# Tuning a minibinder against a YgiT-type zinc finger protein

Our target was a YgiT-type zinc finger domain-containing protein from the Terrabacteria group.

Target sequence: MGRKFFKEAARTCVICKSGTPEAGKTTVTLARGKALIVFRRVSARICPNCGETYLDDGVVDELYHAADQAAKAGVEVDVREFHHVWA

Starting minibinder: SIKKNLEAFLDIARLIAEEDDTPKRAIRNLVKTFAKWLKRVDGDELKRYRPFVLRELDRLDKAIDKEFSDEDIRKIAEKFIDKVLDYIN

Here is the predicted structure of the unmutated complex.
């Protein structure tokens, strides 16, 4: 399985092998220590057949970093909208 | 405080039910993550709420697993939210 499947043109989902993931927005919930952070409107590709979600590595890194910072700041349960800060 | 965190969770669940494009997946992910979080955190007050909330989270997850209609998922989530709010207030 190639590590670059996100870079390939709209191709068959690697999980269900039936759908073609489409650009969309998803909600990602992460827990870190005492923090539970819900990130809304995260850019993703979503398989319309099985719902499998594909995130760019940069987006994943941003989410984990934000959740870790929230945990260090003593945040408990919270919700935020995701904004890609690298414009 | 645990009551504030439960209320925050319930507000988030309502937001997802009303506004998210894929409420089934989002609510299931939220529910499963919150259940794990609830089992992990400590507190005397939490111990009193935990069995009830965990049972209701499991019931919610099982009820929405069977549903494909976003409208029905929203209704099920709203009933869950109201029930838990009633319990903690």
């Amino acid at each position: 399985m190639g590590r670059k499947f996100f870079k390939e043109a709209a191709r068959t989902c690697v999980i269900c092998k039936s759908g073609t993931p489409e650009a969309g927005k998803t909600t990602v919930t992460l827990a870190r220590g005492k923090a539970l952070i819900v990130f809304r409107r995260v850019s993703a590709r979503i398989c319309p057949n099985c719902g499998e979600t594909y995130l760019d590595d940069g987006v994943v890194d941003e989410l984990y970093h934000a959740a870790d910072q929230a945990a260090k700041a003593g945040v408990e349960v919270d919700v935020r909208e995701f904004h890609h800060v690298w414009a | 405080s645990i009551k504030k965190n439960l209320e925050a969770f319930l507000d988030i669940a309502r937001l997802i039910a009303e506004e998210d494009d894929t409420p089934k997946r989002a609510i299931r992910n939220l529910v499963k993550t919150f259940a794990k979080w609830l089992k992990r955190v400590d507190g005397d007050e939490l111990k009193r709420y935990r069995p009830f909330v965990l049972r209701e989270l499991d019931r919610l997850d099982k009820a929405i697993d069977k549903e494909f209609s976003d409208e029905d998922i929203r209704k099920i989530a709203e009933k869950f939210i109201d029930k838990v709010l009633d319990y903690i207030n």

Every structure and binding change here was predicted by a computational model, not observed in an experiment.

## Trial 1

We began in the binder's first helix, with N5→Q, L15→I and E19→K. N5 hydrogen-bonded to target E76, while L15 lay against target R40 and E19 formed a salt bridge with it. Computed binding went down. Q5 and I15 kept similar contacts, but the salt bridge vanished, and a lysine facing an arginine may have been the problem.

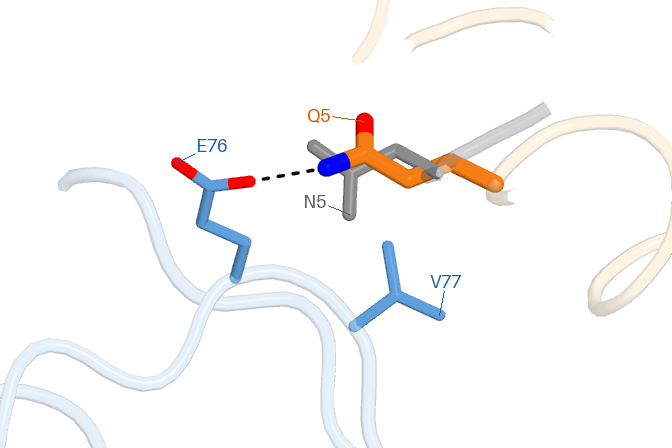
N5→Q beside target E76 and V77, with the old side chain gray, the new one orange and target residues blue. The close-ups each come from a single predicted structure, whose polar contacts are dashed; only those that persist from model to model count as bonds in the text.

## Trial 2

Next came S1→R, A8→Y and L30→M. Binder A8 rested on target V77, while S1 and L30 only grazed the target. The calculation disfavored this set. Y8 reached further, to target D78 and V79, but binder T33 left target L36, so the bulk may have disturbed nearby packing.

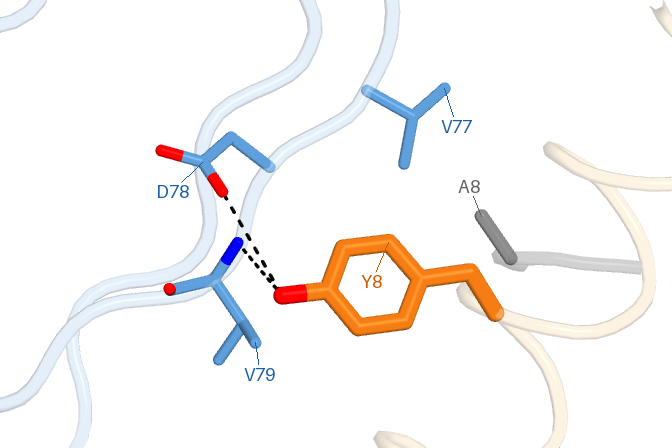
A8→Y with target V77, D78 and V79.

## Trial 3

S1→E and I16→F altered marginal contacts, while R25→K replaced an arginine hydrogen-bonded to target T26 and T53. The variant scored far below the parent. No reliable binding arrangement emerged, leaving no contacts to explain why.

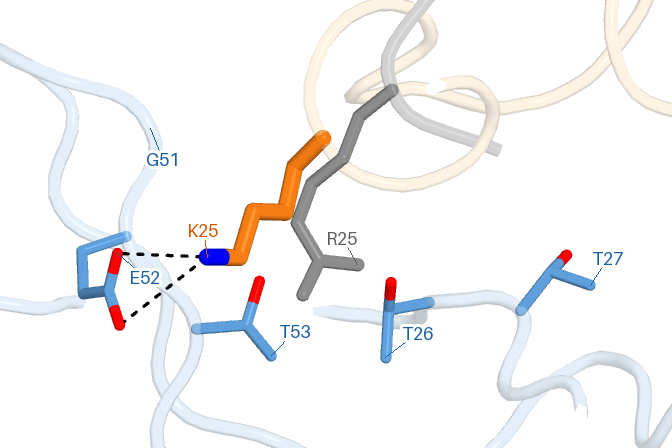
R25→K near target T26 and T53.

## Trial 4

Now consider L15→E, T22→S and E67→A. Of the old residues, only L15 steadily touched the target, at R40. This combination was predicted to stabilize the complex greatly, and became the parent.

E15 formed a salt bridge with target R40, as binder E19 lost its own. In the loop after the first helix, S22 met target I46 and hydrogen-bonded to the backbone of target G51, while binder D20 gained bonds to target T26 and the T27 backbone. Charge pairing and a better-seated loop could both have helped.

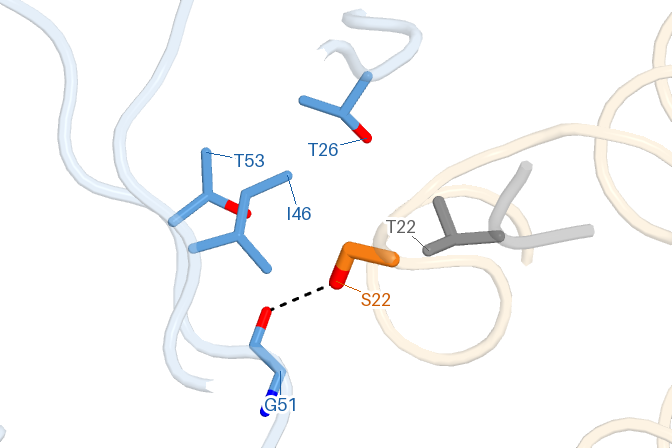
T22→S among target T26, I46, G51 and T53.

## Trial 5

S22→T, R25→Y and R40→Q replaced binder residues that hydrogen-bonded to the target's G51 backbone, T53 and G33 backbone, respectively. Computed binding fell sharply. All those bonds disappeared, although T22 and Y25 still touched the target. Packing alone apparently made a poor substitute.

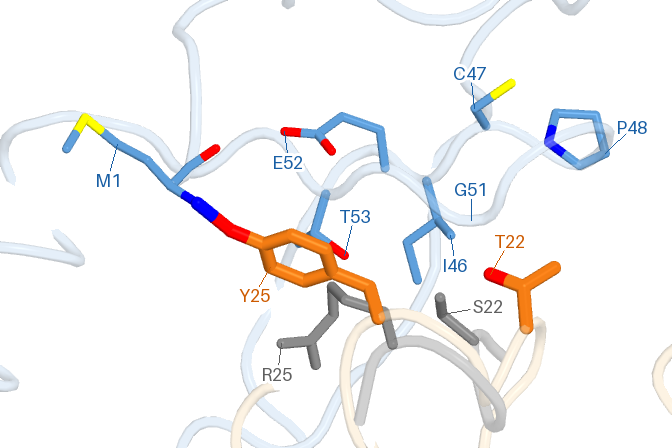
R25→Y and S22→T near target I46, G51 and T53.

## Trial 6

N5→L, A26→F and L30→F all added hydrophobic bulk. N5 had bonded to target E76, A26 had brushed target T26 and T27, and L30 had leaned on target T29. The calculation strongly disfavored the result. Leucine could not hydrogen-bond to E76, and although F26 packed against T27, F30 hardly reached T29. Perhaps the rings fitted this surface poorly.

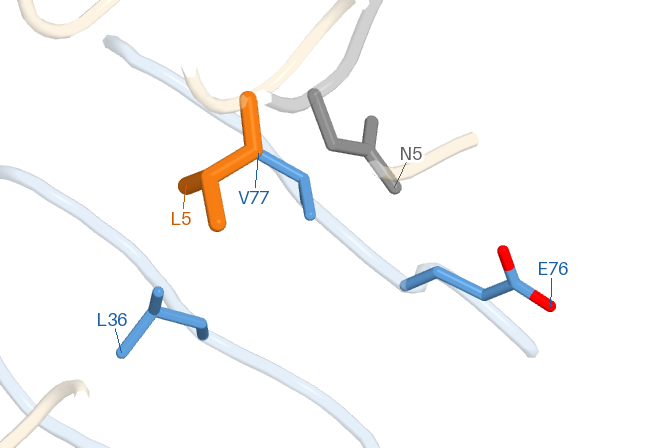
N5→L beside target L36, E76 and V77.

## Trial 7

Here the mutations were D21→Y, L30→A and R40→D. The old residues contacted target K25, T29 and G33, respectively. The design scored below the parent. Y21 found target E22 and I46 instead of K25, and binder D20 lost target T26, suggesting a displaced loop. A30 and D40 offered little contact.

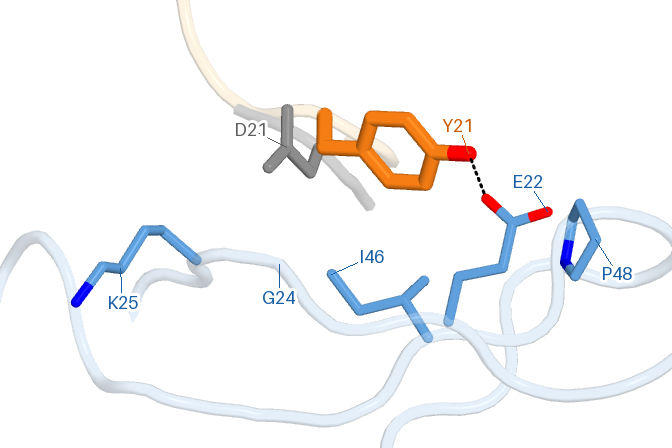
D21→Y among target E22, K25 and I46.

## Trial 8

We then had D20→F, A26→I and F34→V. Binder D20 hydrogen-bonded to target T26 and T27, A26 skimmed them, and F34 packed against target L36. Computed binding dropped steeply. The model could not place the binder with confidence, so losing the aspartate's bonds was only one possible cause.

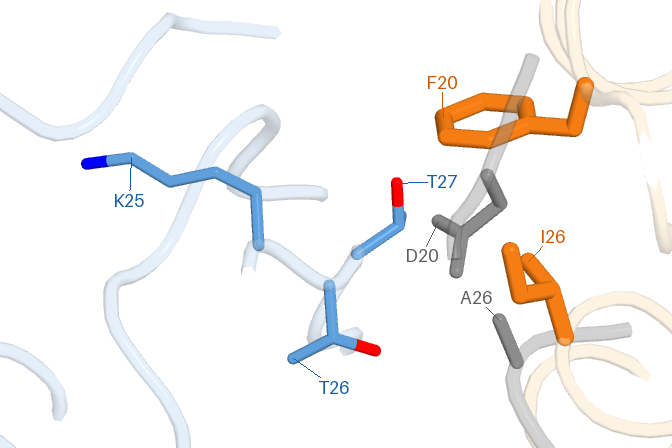
D20→F and A26→I by target K25, T26 and T27.

## Trial 9

D11→N and R59→E changed residues without steady target contacts, while E15→L restored the original leucine at the salt bridge to target R40. Together they were predicted to destabilize the complex. L15 scarcely touched the arginine, and although binder E19 resumed its bridge, the loop lost bonds. This hinted that position 15 was the better place for the acid.

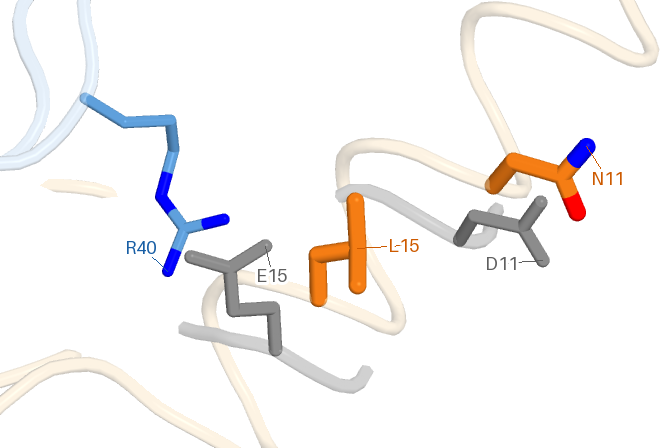
E15→L and D11→N with target R40.

## Trial 10

E15→H, D20→L and R25→Y changed the binder's partners for target R40, T26/T27 and T53, respectively. The variant landed far below the parent's score. H15 managed a hydrogen bond to R40 but no salt bridge, L20 and Y25 made no hydrogen bonds, and binder D21 released target K25. Dismantling this polar network probably accounted for the drop.

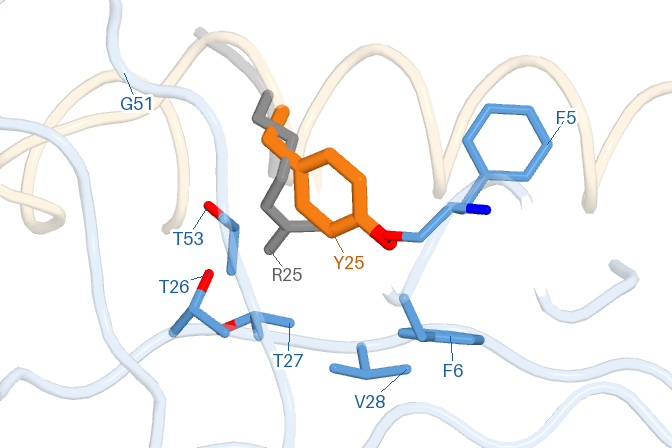
R25→Y near target T26, T27 and T53.

## Trial 11

With E15→Q, L30→K and F34→A, the residues replaced had contacted target R40, T29 and L36, respectively. The calculation weighed heavily against them. No trustworthy complex emerged, so the lost charge and lost hydrophobic bulk remained untested explanations.

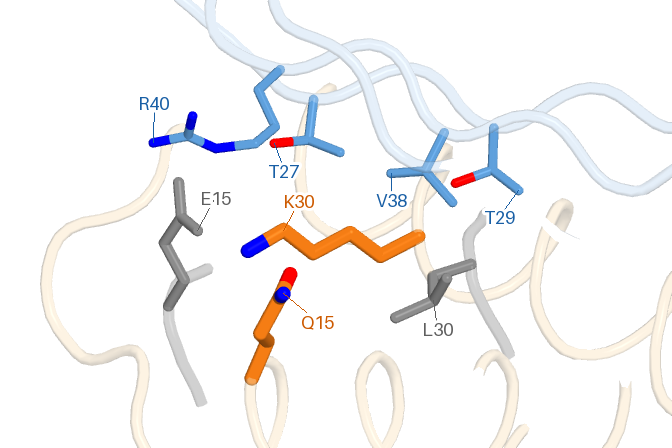
E15→Q and L30→K, overlaid on the parent's pose, near target T29 and R40.

## Trial 12

Next were N29→Y, L30→G and R40→N in the binder's second helix. N29 and R40 bonded to the target backbone at T29 and G33, and L30 touched target T29. Computed binding was essentially unchanged. Both bonds went, while binder I12, D21 and W37 picked up packing. Either those bonds mattered little or the gains compensated, and the parent stayed.

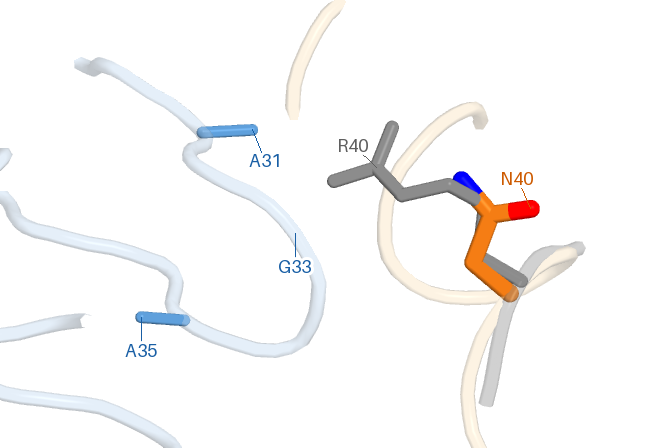
Binder R40→N near target A31, G33 and A35.

## Trial 13

R25→S, F34→V and W37→M all shrank side chains. R25 had contacted target T53, F34 target L36, and W37 the target's K34 backbone, A35, L36 and V77. The set was predicted to destabilize the complex severely. S25 still bonded to T53 and V34 still touched L36, but M37 lost V77 and the backbone bond. Methionine probably could not replace tryptophan's broad ring and hydrogen-bond donor.

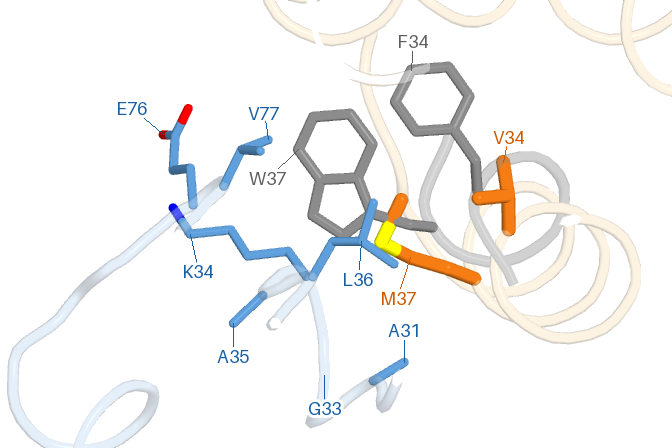
W37→M and F34→V around target K34, L36 and V77.

## Trial 14

Then came N5→H, I27→L and E71→K. Only N5 had steady target contacts, bonding to E76 and packing on V77. The calculation favored this variant, which became the parent. H5 preserved both contacts, and binder W37 gained a bond to the target's E76 backbone. That may have helped, although indirect effects of L27 and K71 could not be excluded.

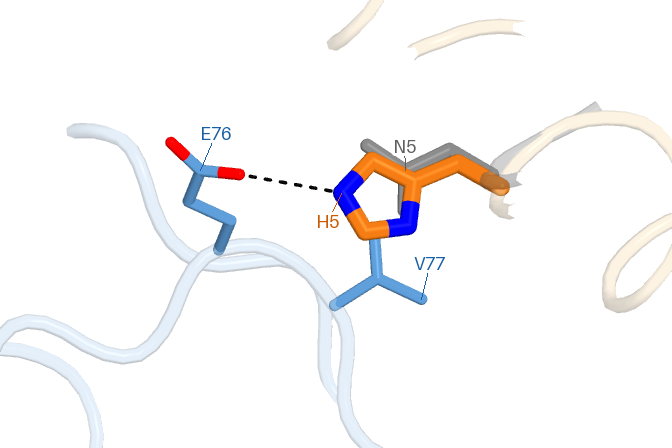
N5→H beside target E76 and V77.

## Trial 15

H5→I, S22→P and W37→K replaced binder residues that bonded to target E76, the G51 backbone, and the K34 and E76 backbones, respectively. Computed binding went down a long way. I5 and P22 lacked side-chain donors and lost their bonds. K37 kept its bond to K34 but gave up E76, L36 and V77, so both ends of the interface probably suffered.

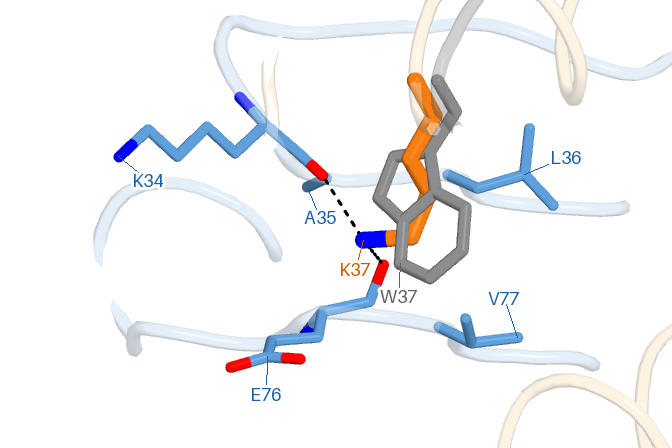
W37→K among target K34, L36, E76 and V77.

## Trial 16

Consider I16→M, S22→D and F34→Y. The old residues touched target T27, I46/G51 and L36, respectively. This variant scored far below the parent. The binder shifted, and although M16 and Y34 kept their partners, D22 lost steady contact. Aspartate, unable to donate a hydrogen bond as serine does, may have unseated the loop.

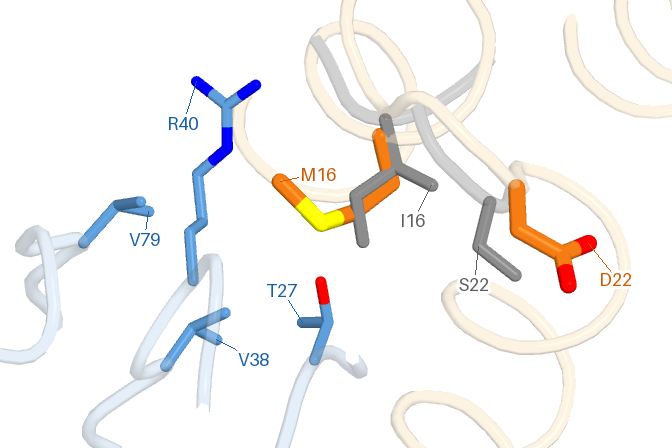
S22→D and I16→M, with the old binder overlaid on the new pose, and target T27, V38, R40 and V79.

## What this target wants

The best design came from trial 14 and scored far above the start, carrying N5→H, L15→E, T22→S, I27→L, E67→A and E71→K.

Final sequence: SIKKHLEAFLDIAREIAEEDDSPKRALRNLVKTFAKWLKRVDGDELKRYRPFVLRELDRLDKAIDKAFSDKDIRKIAEKFIDKVLDYIN

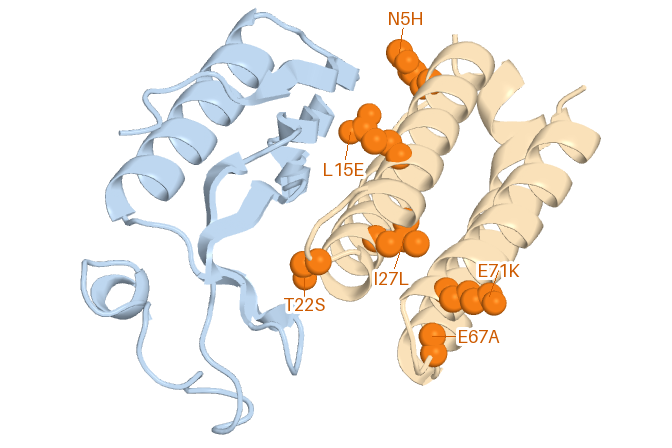
The final complex, with the target pale blue, the binder pale orange and side chains differing from the start as orange spheres.

Since mutations always came together, take these as tendencies. The predictions favored a polar center on the binder: an acid at 15 facing target R40, D20 and D21 along target K25 to T27, a small hydrogen-bond donor at 22 for target G51, and arginine at 25 for target T26 and T53.

Alongside it, they favored hydrophobic packing: binder I12 on target V38 and V79, T33 and F34 on target L36, and W37 spanning target L36 and V77 while bonding to the backbone. Binder position 5 suited a donor such as histidine for target E76, whereas changes at 29, 30 and 40 were tolerated in one combination.

The calculations argued against trading the central hydrogen bonds for hydrophobic bulk, removing the charge at 15, or shrinking the aromatics at 34 and 37.